A minibinder and its variants against a Nocardia DUF222 protein

The starting design was a 66-residue minibinder set against a DUF222 domain-containing protein from Nocardia. Its first helix lay across a helical face of the target, while its second helix and first strand met a neighbouring stretch rich in loop. Nothing here rests on measurement, and every structure and effect is a prediction.

Target sequence: MIDHGHNGFEIPPGPLAGWGADTALLGQLVGAAFDECPSCPEALLALVGESAPTTAQLVERACAAVIDTLGGIPVDLADVANVDSPVPIGFRRLALTVAERGGPAELAAQSEGLSVADRHAAARTATAVFVSEIRAGNQQLRRV

Starting binder sequence: FSFLEALSVFLAIKRGEILDPEEIDEDVLEYIVGFGFRYIQINGVEKIATSKEELRKHIEEVNARN

Folding the sequences together gives this model.
């Protein structure tokens, strides 16, 4: 099939690095999504969703990028009470925890409480946020 | 429209970027309205965009500030 020679991004380790988060996997995911590969992001998202700390780290790093740009996480993205929101509930819960300055234990616990499907959707959302920030020139990460 | 496109547009509006509202897919605007899109008017009052038309008007107001 198609050669997927994606260079990953060098993502700064977040607070969940000591909690079993796989930062290299996140770099590969964000790189594949940035390159608009038709298949690699879904396979990588499945791997991320199986890992509660890796999912939590991805959401935290995406939120950190938004905080760098906007000075805060837009409340719209963390609105857990909006039952009609198209933003996945798993992303909104994790983003709210980041906005409330929850530590790595709290983030890992929130992520562990999500189903694999909810983590997968949260990871997809976080990837899109992160890629958007990179493309806008708001994050200057090295490609590995 | 893609999820990445919708989130990119959402973030661009929040950043105050100049966007052409006629080039944004109507479905993307409706999707963003579903977020409960909050913004600050010129007079400092916080609002929630409740329609595509209101969101489009906000985009035009941001453009006029630049």
């Amino acid at each position: 099939m198609i050669d997927h020679g994606h260079n990953g991004f060098e993502i700064p380790p977040g607070p969940l690095a000591g909690w079993g988060a796989d930062t290299a996997l996140l770099g590969q995911l964000v790189g594949a999504a940035f390159d608009e590969c038709p298949s690699c992001p879904e396979a990588l998202l499945a791997l991320v969703g199986e890992s509660a700390p890796t999912t939590a780290q991805l959401v935290e790093r995406a939120c950190a990028a938004v905080i760098d740009t906007l000075g805060g996480i837009p409340v719209d993205l963390a609105d857990v009470a909006n039952v009609d929101s198209p933003v996945p509930i798993g992303f909104r819960r994790l983003a709210l925890t980041v906005a409330e300055r929850g530590g790595p234990a709290e983030l890992a616990a929130q992520s562990e409480g999500l189903s694999v499907a909810d983590r997968h959707a949260a990871a997809r959302t976080a990837t899109a946020v992160f890629v958007s920030e990179i493309r806008a020139g708001n994050q200057q990460l090295r490609r590995v | 429209f893609s999820f990445l496109e919708a989130l990119s547009v959402f973030l661009a509006i929040k950043r105050g970027e100049i966007l052409d509202p006629e080039e944004i897919d109507e479905d993307v605007l409706e999707y963003i309205v579903g977020f409960g899109f909050r913004y600050i008017q010129i007079n400092g009052v916080e609002k929630i965009a409740t329609s595509k038309e209101e969101l489009r008007k906000h985009i035009e107001e941001v453009n006029a500030r630049n």

Along the binder's first helix, F3, L4, L7 and L11 rested on the target helix that carries T125, A128, V129, V131 and S132, and binder S8 hydrogen-bonded to S132. Binder F10 covered target P74, D76 and L77, while K14 and R15 formed salt bridges with target D76 and E133, respectively. From the second helix, Y31, G34 and F35 met the target loop around N82, P86 and V87. On the strand, binder R38 paired with target D79 and made a backbone hydrogen bond to D76.

The first design carried G34→M in the second helix, where the glycine had offered only a backbone hydrogen bond to target N82. Following this replacement, the complex showed greatly improved predicted binding, and it became the best design so far. The methionine kept the hydrogen bond and laid its side chain on target P86. Binder F3 also moved from target T125 to P86, V87 and P88, and binder L4 lost touch with A128 and V131. Covering the proline probably helped, and methionine may also have steadied the helix better than glycine.

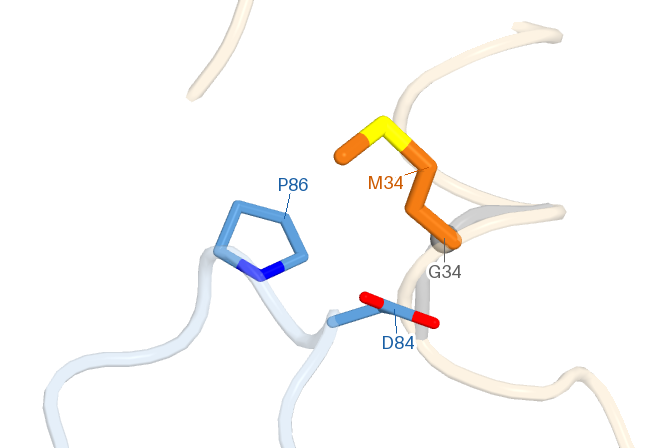
G34→M beside target D84 and P86, with the old side chain in gray, the new one in orange and target residues in blue. Only one of the repeated predictions is pictured each time, with dashes for its possible hydrogen bonds; the description keeps to bonds found in a majority of the models.

With M34 in place, D20→N changed a binder loop residue that had no lasting contact with the target. When it was applied, predicted binding stayed about level, and the aspartate was retained. The asparagine found no steady partner either, so the charge at this position seemed to matter little.

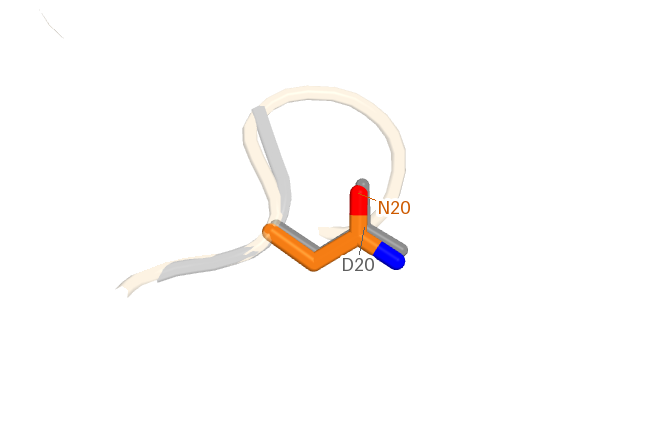
D20→N, with no target residue near enough to be drawn.

The next design, F10→K, replaced the first-helix ring that lay over target P74, D76 and L77. This variant seemed, by prediction, to bind far more weakly than the best design so far, and it could not be placed reliably on the target. A lysine might in principle have paired with D76, but the proline and leucine probably needed the broad nonpolar face of the ring.

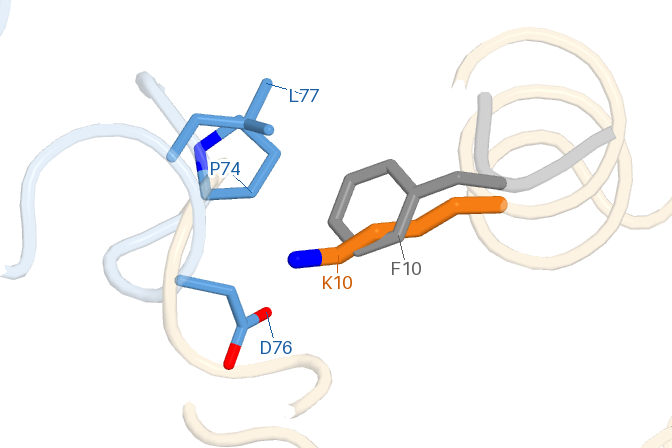
F10→K laid onto the earlier design's pose, with target P74, D76 and L77.

R15→K altered a first-helix arginine that, in the best design so far, touched target T69, L70 and A136, hydrogen-bonded to S132 and formed a salt bridge with E133. The predicted effect on affinity was strongly detrimental, and no trustworthy arrangement of the complex emerged. Positive charge alone was apparently not enough. Arginine's flat guanidinium group can donate hydrogen bonds in several directions, and lysine probably could not serve S132 and E133 together.

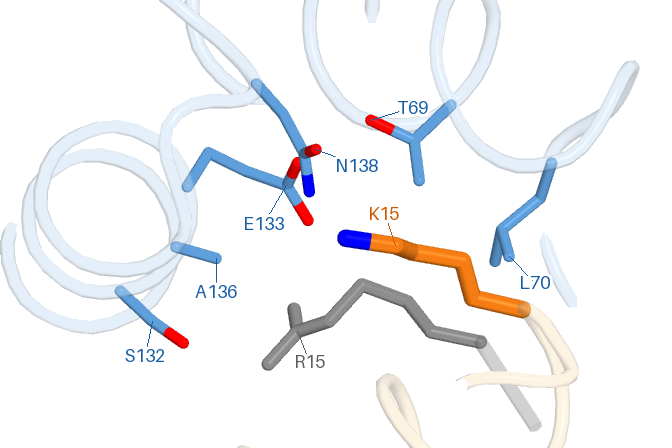
R15→K among target T69, L70, S132, E133, A136 and N138.

One turn back along the same helix, L11→Y replaced a leucine that rested on target V129. The replacement probably impaired binding severely, to judge from the prediction, which left the binder's position uncertain. The likely difficulty was fitting a longer, rigid side chain with a polar tip into a largely nonpolar space suited to leucine.

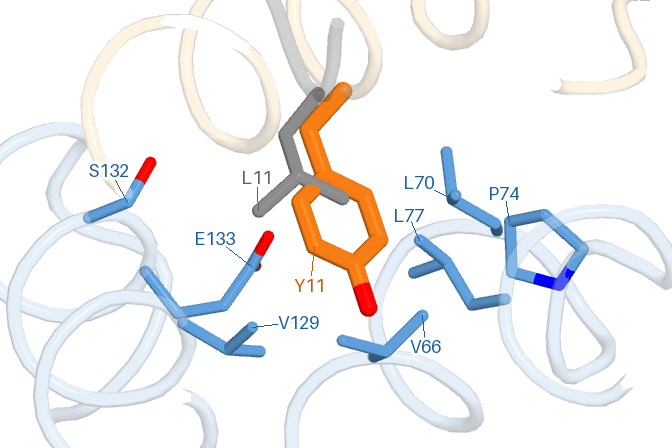
L11→Y laid onto the earlier design's pose, with nearby target residues including V66, L70, L77 and V129.

E17→K reversed the charge of a binder loop residue that only grazed target A136. Following the replacement, the complex showed much poorer predicted binding. The lysine grazed A136 just as lightly. Elsewhere, binder R15 lost its contact with A136, while binder F3, L7 and K14 gained contacts with target T125, V129 and P74, respectively. These shifts did not explain so large a loss.

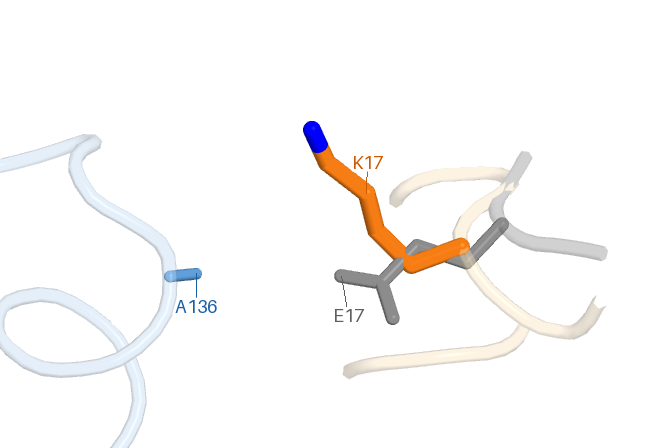
E17→K next to target A136.

F37→G removed the side chain from another binder loop residue, one that merely brushed target D76. With this change applied, computed binding fell steeply, and the binder had no dependable placement. So light a contact hardly accounted for the result. The ring may have supported the binder's own fold, or glycine may have loosened the loop between binder F35 and R38.

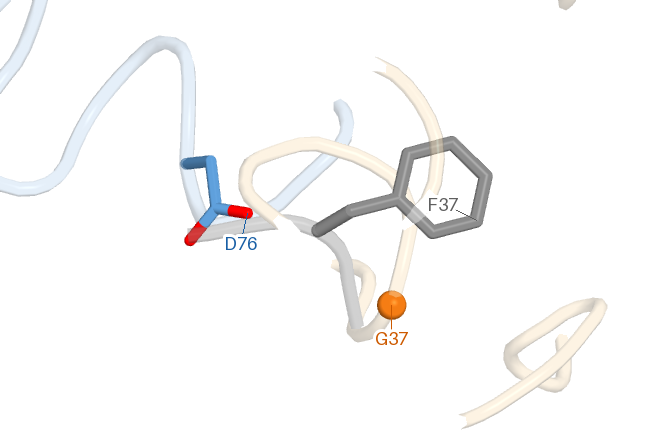
F37→G next to target D76.

R15→E returned to the arginine that lay against target T69, L70 and A136 and bonded to S132 and E133. The variant appeared in the modelling to bind much less strongly than the best design so far, with no convincing bound arrangement. Glutamate would have faced the like charge of E133. Taken with the lysine result, this suggested that the site depended on arginine's shape and hydrogen bonding, probably along with its charge.

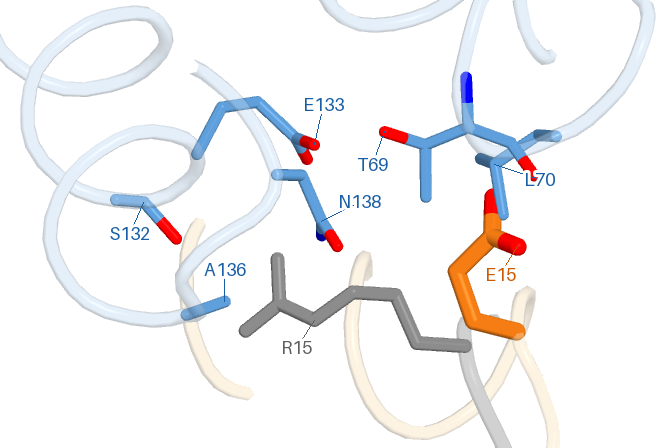
R15→E laid onto the earlier design's pose, with target T69, L70, S132, E133, A136 and N138.

In the next design, L7→Y changed a first-helix leucine that was then leaning on target T125. The expected effect on affinity was heavily detrimental, and the new contacts could not be assigned with any confidence. This leucine faced the target helix, so a bulky phenol ring may have held the two surfaces apart.

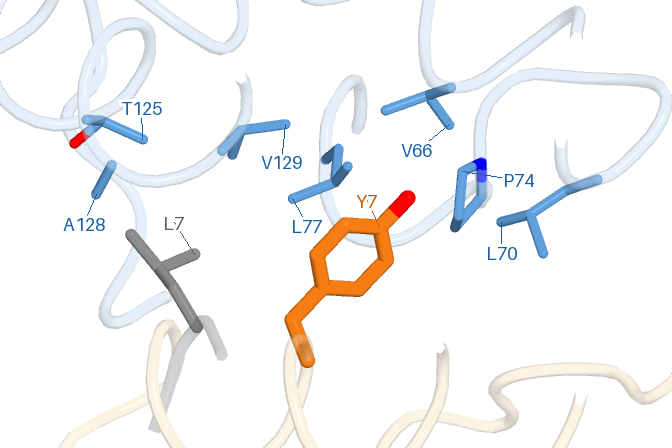
L7→Y with surrounding target residues, including L77, T125, A128 and V129.

F3→E put an acid near the start of the first helix, in place of a ring that lay on target P86, V87 and P88. The prediction was that this probably improved binding, and the variant, now carrying E3 and M34, became the best design so far. The glutamate rested against target T125 and hydrogen-bonded to it, and binder L4 settled back onto A128, V131 and S132. In exchange, binder L7 lost T125, L11 lost V129, and R15 lost its hydrogen bond to S132. A polar partner for the threonine, together with the reseated L4, plausibly outweighed those losses.

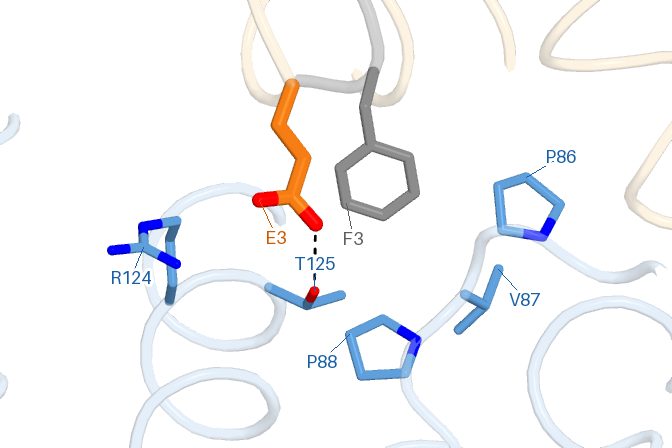
F3→E with target P86, V87, P88, R124 and T125.

On that background, L7→W replaced the leucine, which now touched target V129. Following the replacement, the modelled complex showed badly impaired binding and no well-defined geometry. As with tyrosine, the simplest reading was that a large aromatic group did not fit between the helices.

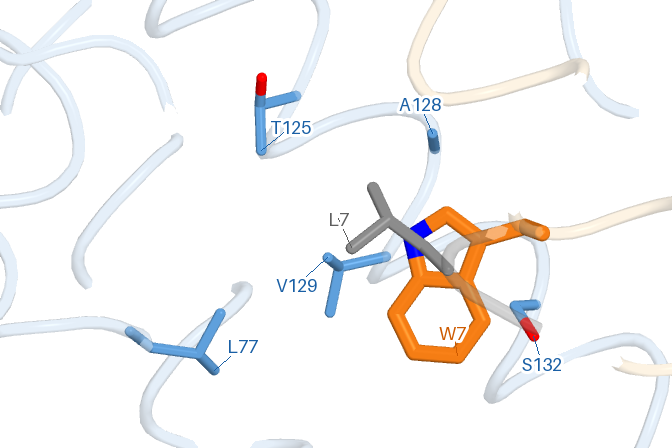
L7→W with target L77, T125, A128, V129 and S132.

M34→K exchanged the second-helix methionine that covered target P86 and made a backbone hydrogen bond to N82. When it was applied, predicted binding stayed essentially flat, so the methionine remained. Lysine preserved both interactions. Its methylene chain could presumably lie on the proline much as methionine did, leaving the charged tip in solvent.

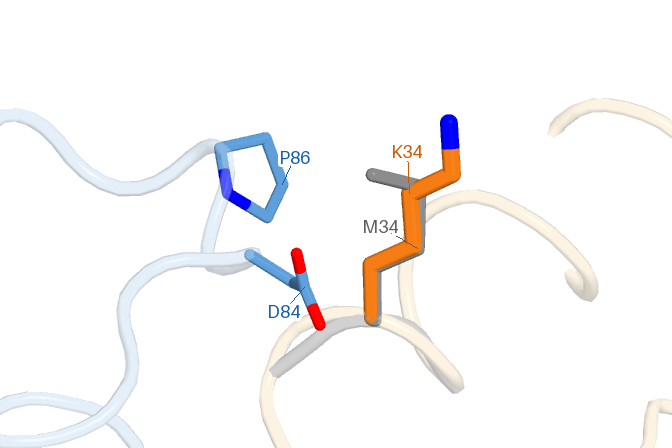
M34→K beside target D84 and P86.

At the adjacent position, F35→Y added a hydroxyl to a residue that sat against target L77, P86 and V87 and made a backbone hydrogen bond to N82. This variant seemed to bind far less strongly in the prediction than the best design so far. The tyrosine still reached P86 and V87 but lost both L77 and the hydrogen bond, and binder K14 came away from target P74. The hydroxyl probably found neither room nor a partner in this nonpolar recess and displaced the residue.

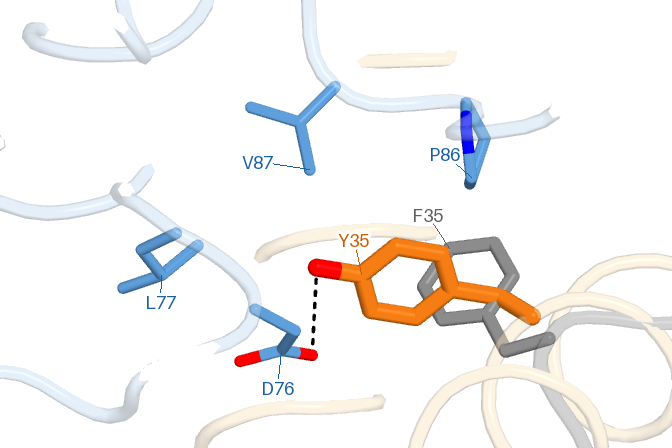
F35→Y with the old binder laid onto the new pose, showing target D76, L77, P86 and V87.

F35→M replaced the same phenylalanine, with its contacts to target L77, P86, V87 and N82. The predicted effect on affinity was beneficial, and M35 joined E3 and M34 in the best design so far. The methionine kept all those interactions and also reached target D76. Binder Y31 gained a contact with V87, while L7 eased away from V129. A flexible nonpolar chain may have followed the shape of the recess more closely than a rigid ring could.

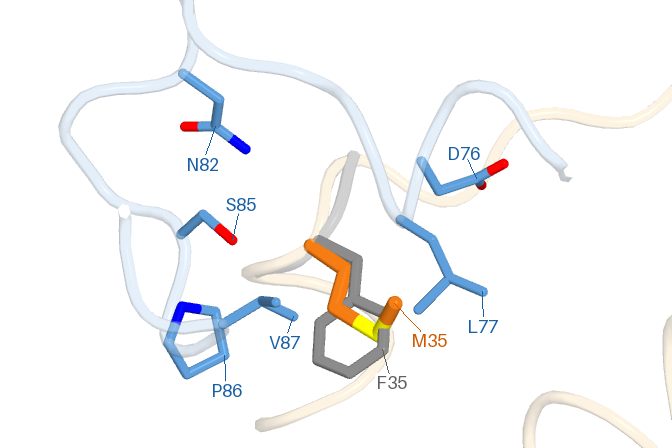
F35→M with target D76, L77, N82, S85, P86 and V87.

M34→K was then tried beside the new M35, with the old residue still on target P86 and bonded through the backbone to N82. As computed, it probably made no real difference to binding, and M34 was kept. Lysine again reproduced both interactions, supporting the idea that this position used a stretch of hydrocarbon and tolerated a positive charge at its end.

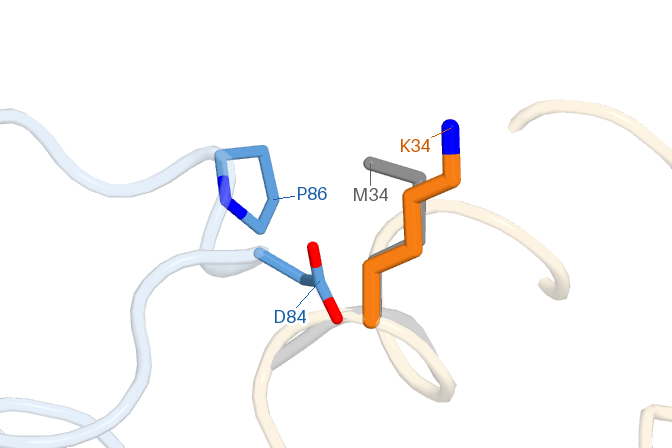
M34→K with target D84 and P86.

M35→K made the same exchange one residue along, where methionine touched target D76, L77, P86 and V87 and kept the backbone bond to N82. With lysine introduced here, predicted binding dropped sharply, and the binder could not be positioned with confidence. Unlike its neighbour, this side chain apparently pointed into the interface, where the cost of burying a charge probably exceeded any attraction to D76.

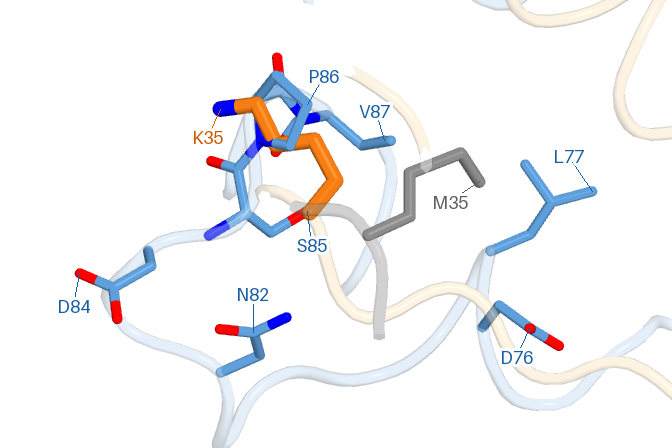
M35→K laid onto the earlier design's pose, with target residues including D76, L77, N82, P86 and V87.

L7→E changed a leucine that by now made only glancing contact with target L77, T125, A128, V129 and S132. The variant appeared to have far lower predicted affinity than the best design so far, and it gave no reliable picture of the complex. Although the leucine's contacts were light, its surroundings were mostly nonpolar, and a carboxylate there would probably have shed water without adequate compensation.

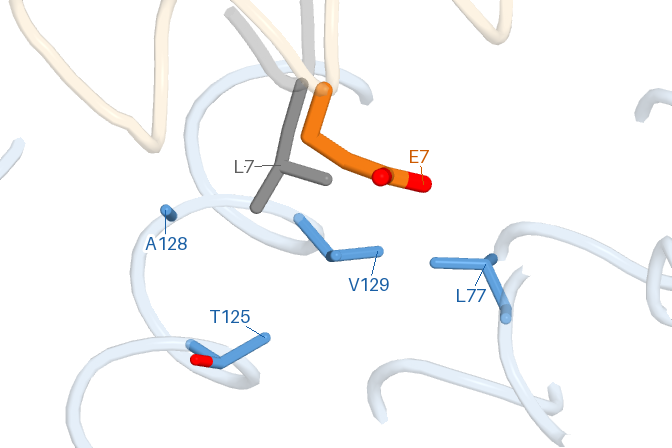
L7→E laid onto the earlier design's pose, with target L77, T125, A128 and V129.

The best design overall combined F3→E, G34→M and F35→M. It was predicted to bind far better than the starting design, and its interface was modelled with confidence.

Final binder sequence: FSELEALSVFLAIKRGEILDPEEIDEDVLEYIVMMGFRYIQINGVEKIATSKEELRKHIEEVNARN

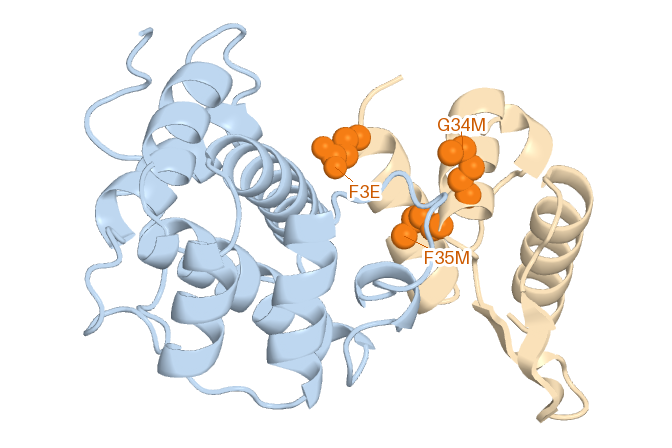
The whole final complex, with the target in pale blue, the binder in pale orange and the side chains changed by F3→E, G34→M and F35→M as orange spheres.

Taken together, the predictions favored a first helix with a closely fitted nonpolar centre and polar residues toward its ends. Leucine suited binder positions 7 and 11, and phenylalanine suited position 10, over target P74 and L77. Glutamate at position 3 supplied a hydrogen bond to target T125, and arginine at 15, facing E133, was strongly preferred even to lysine. In the second helix, the predictions favored a long side chain at 34 to cover target P86, whether methionine or lysine, and a flexible, uncharged methionine at 35 against L77, P86 and V87. Binder L4, S8, K14, Y31 and R38 also formed part of the final interface, though none was varied.

The predictions argued against large aromatics or an acid at binder position 7, tyrosine at 11 or 35, lysine at 10 or 35, and either lysine or glutamate at 15. They also favored keeping the binder's loop residues E17 and F37, whose replacements were costly even though both residues scarcely reached the target.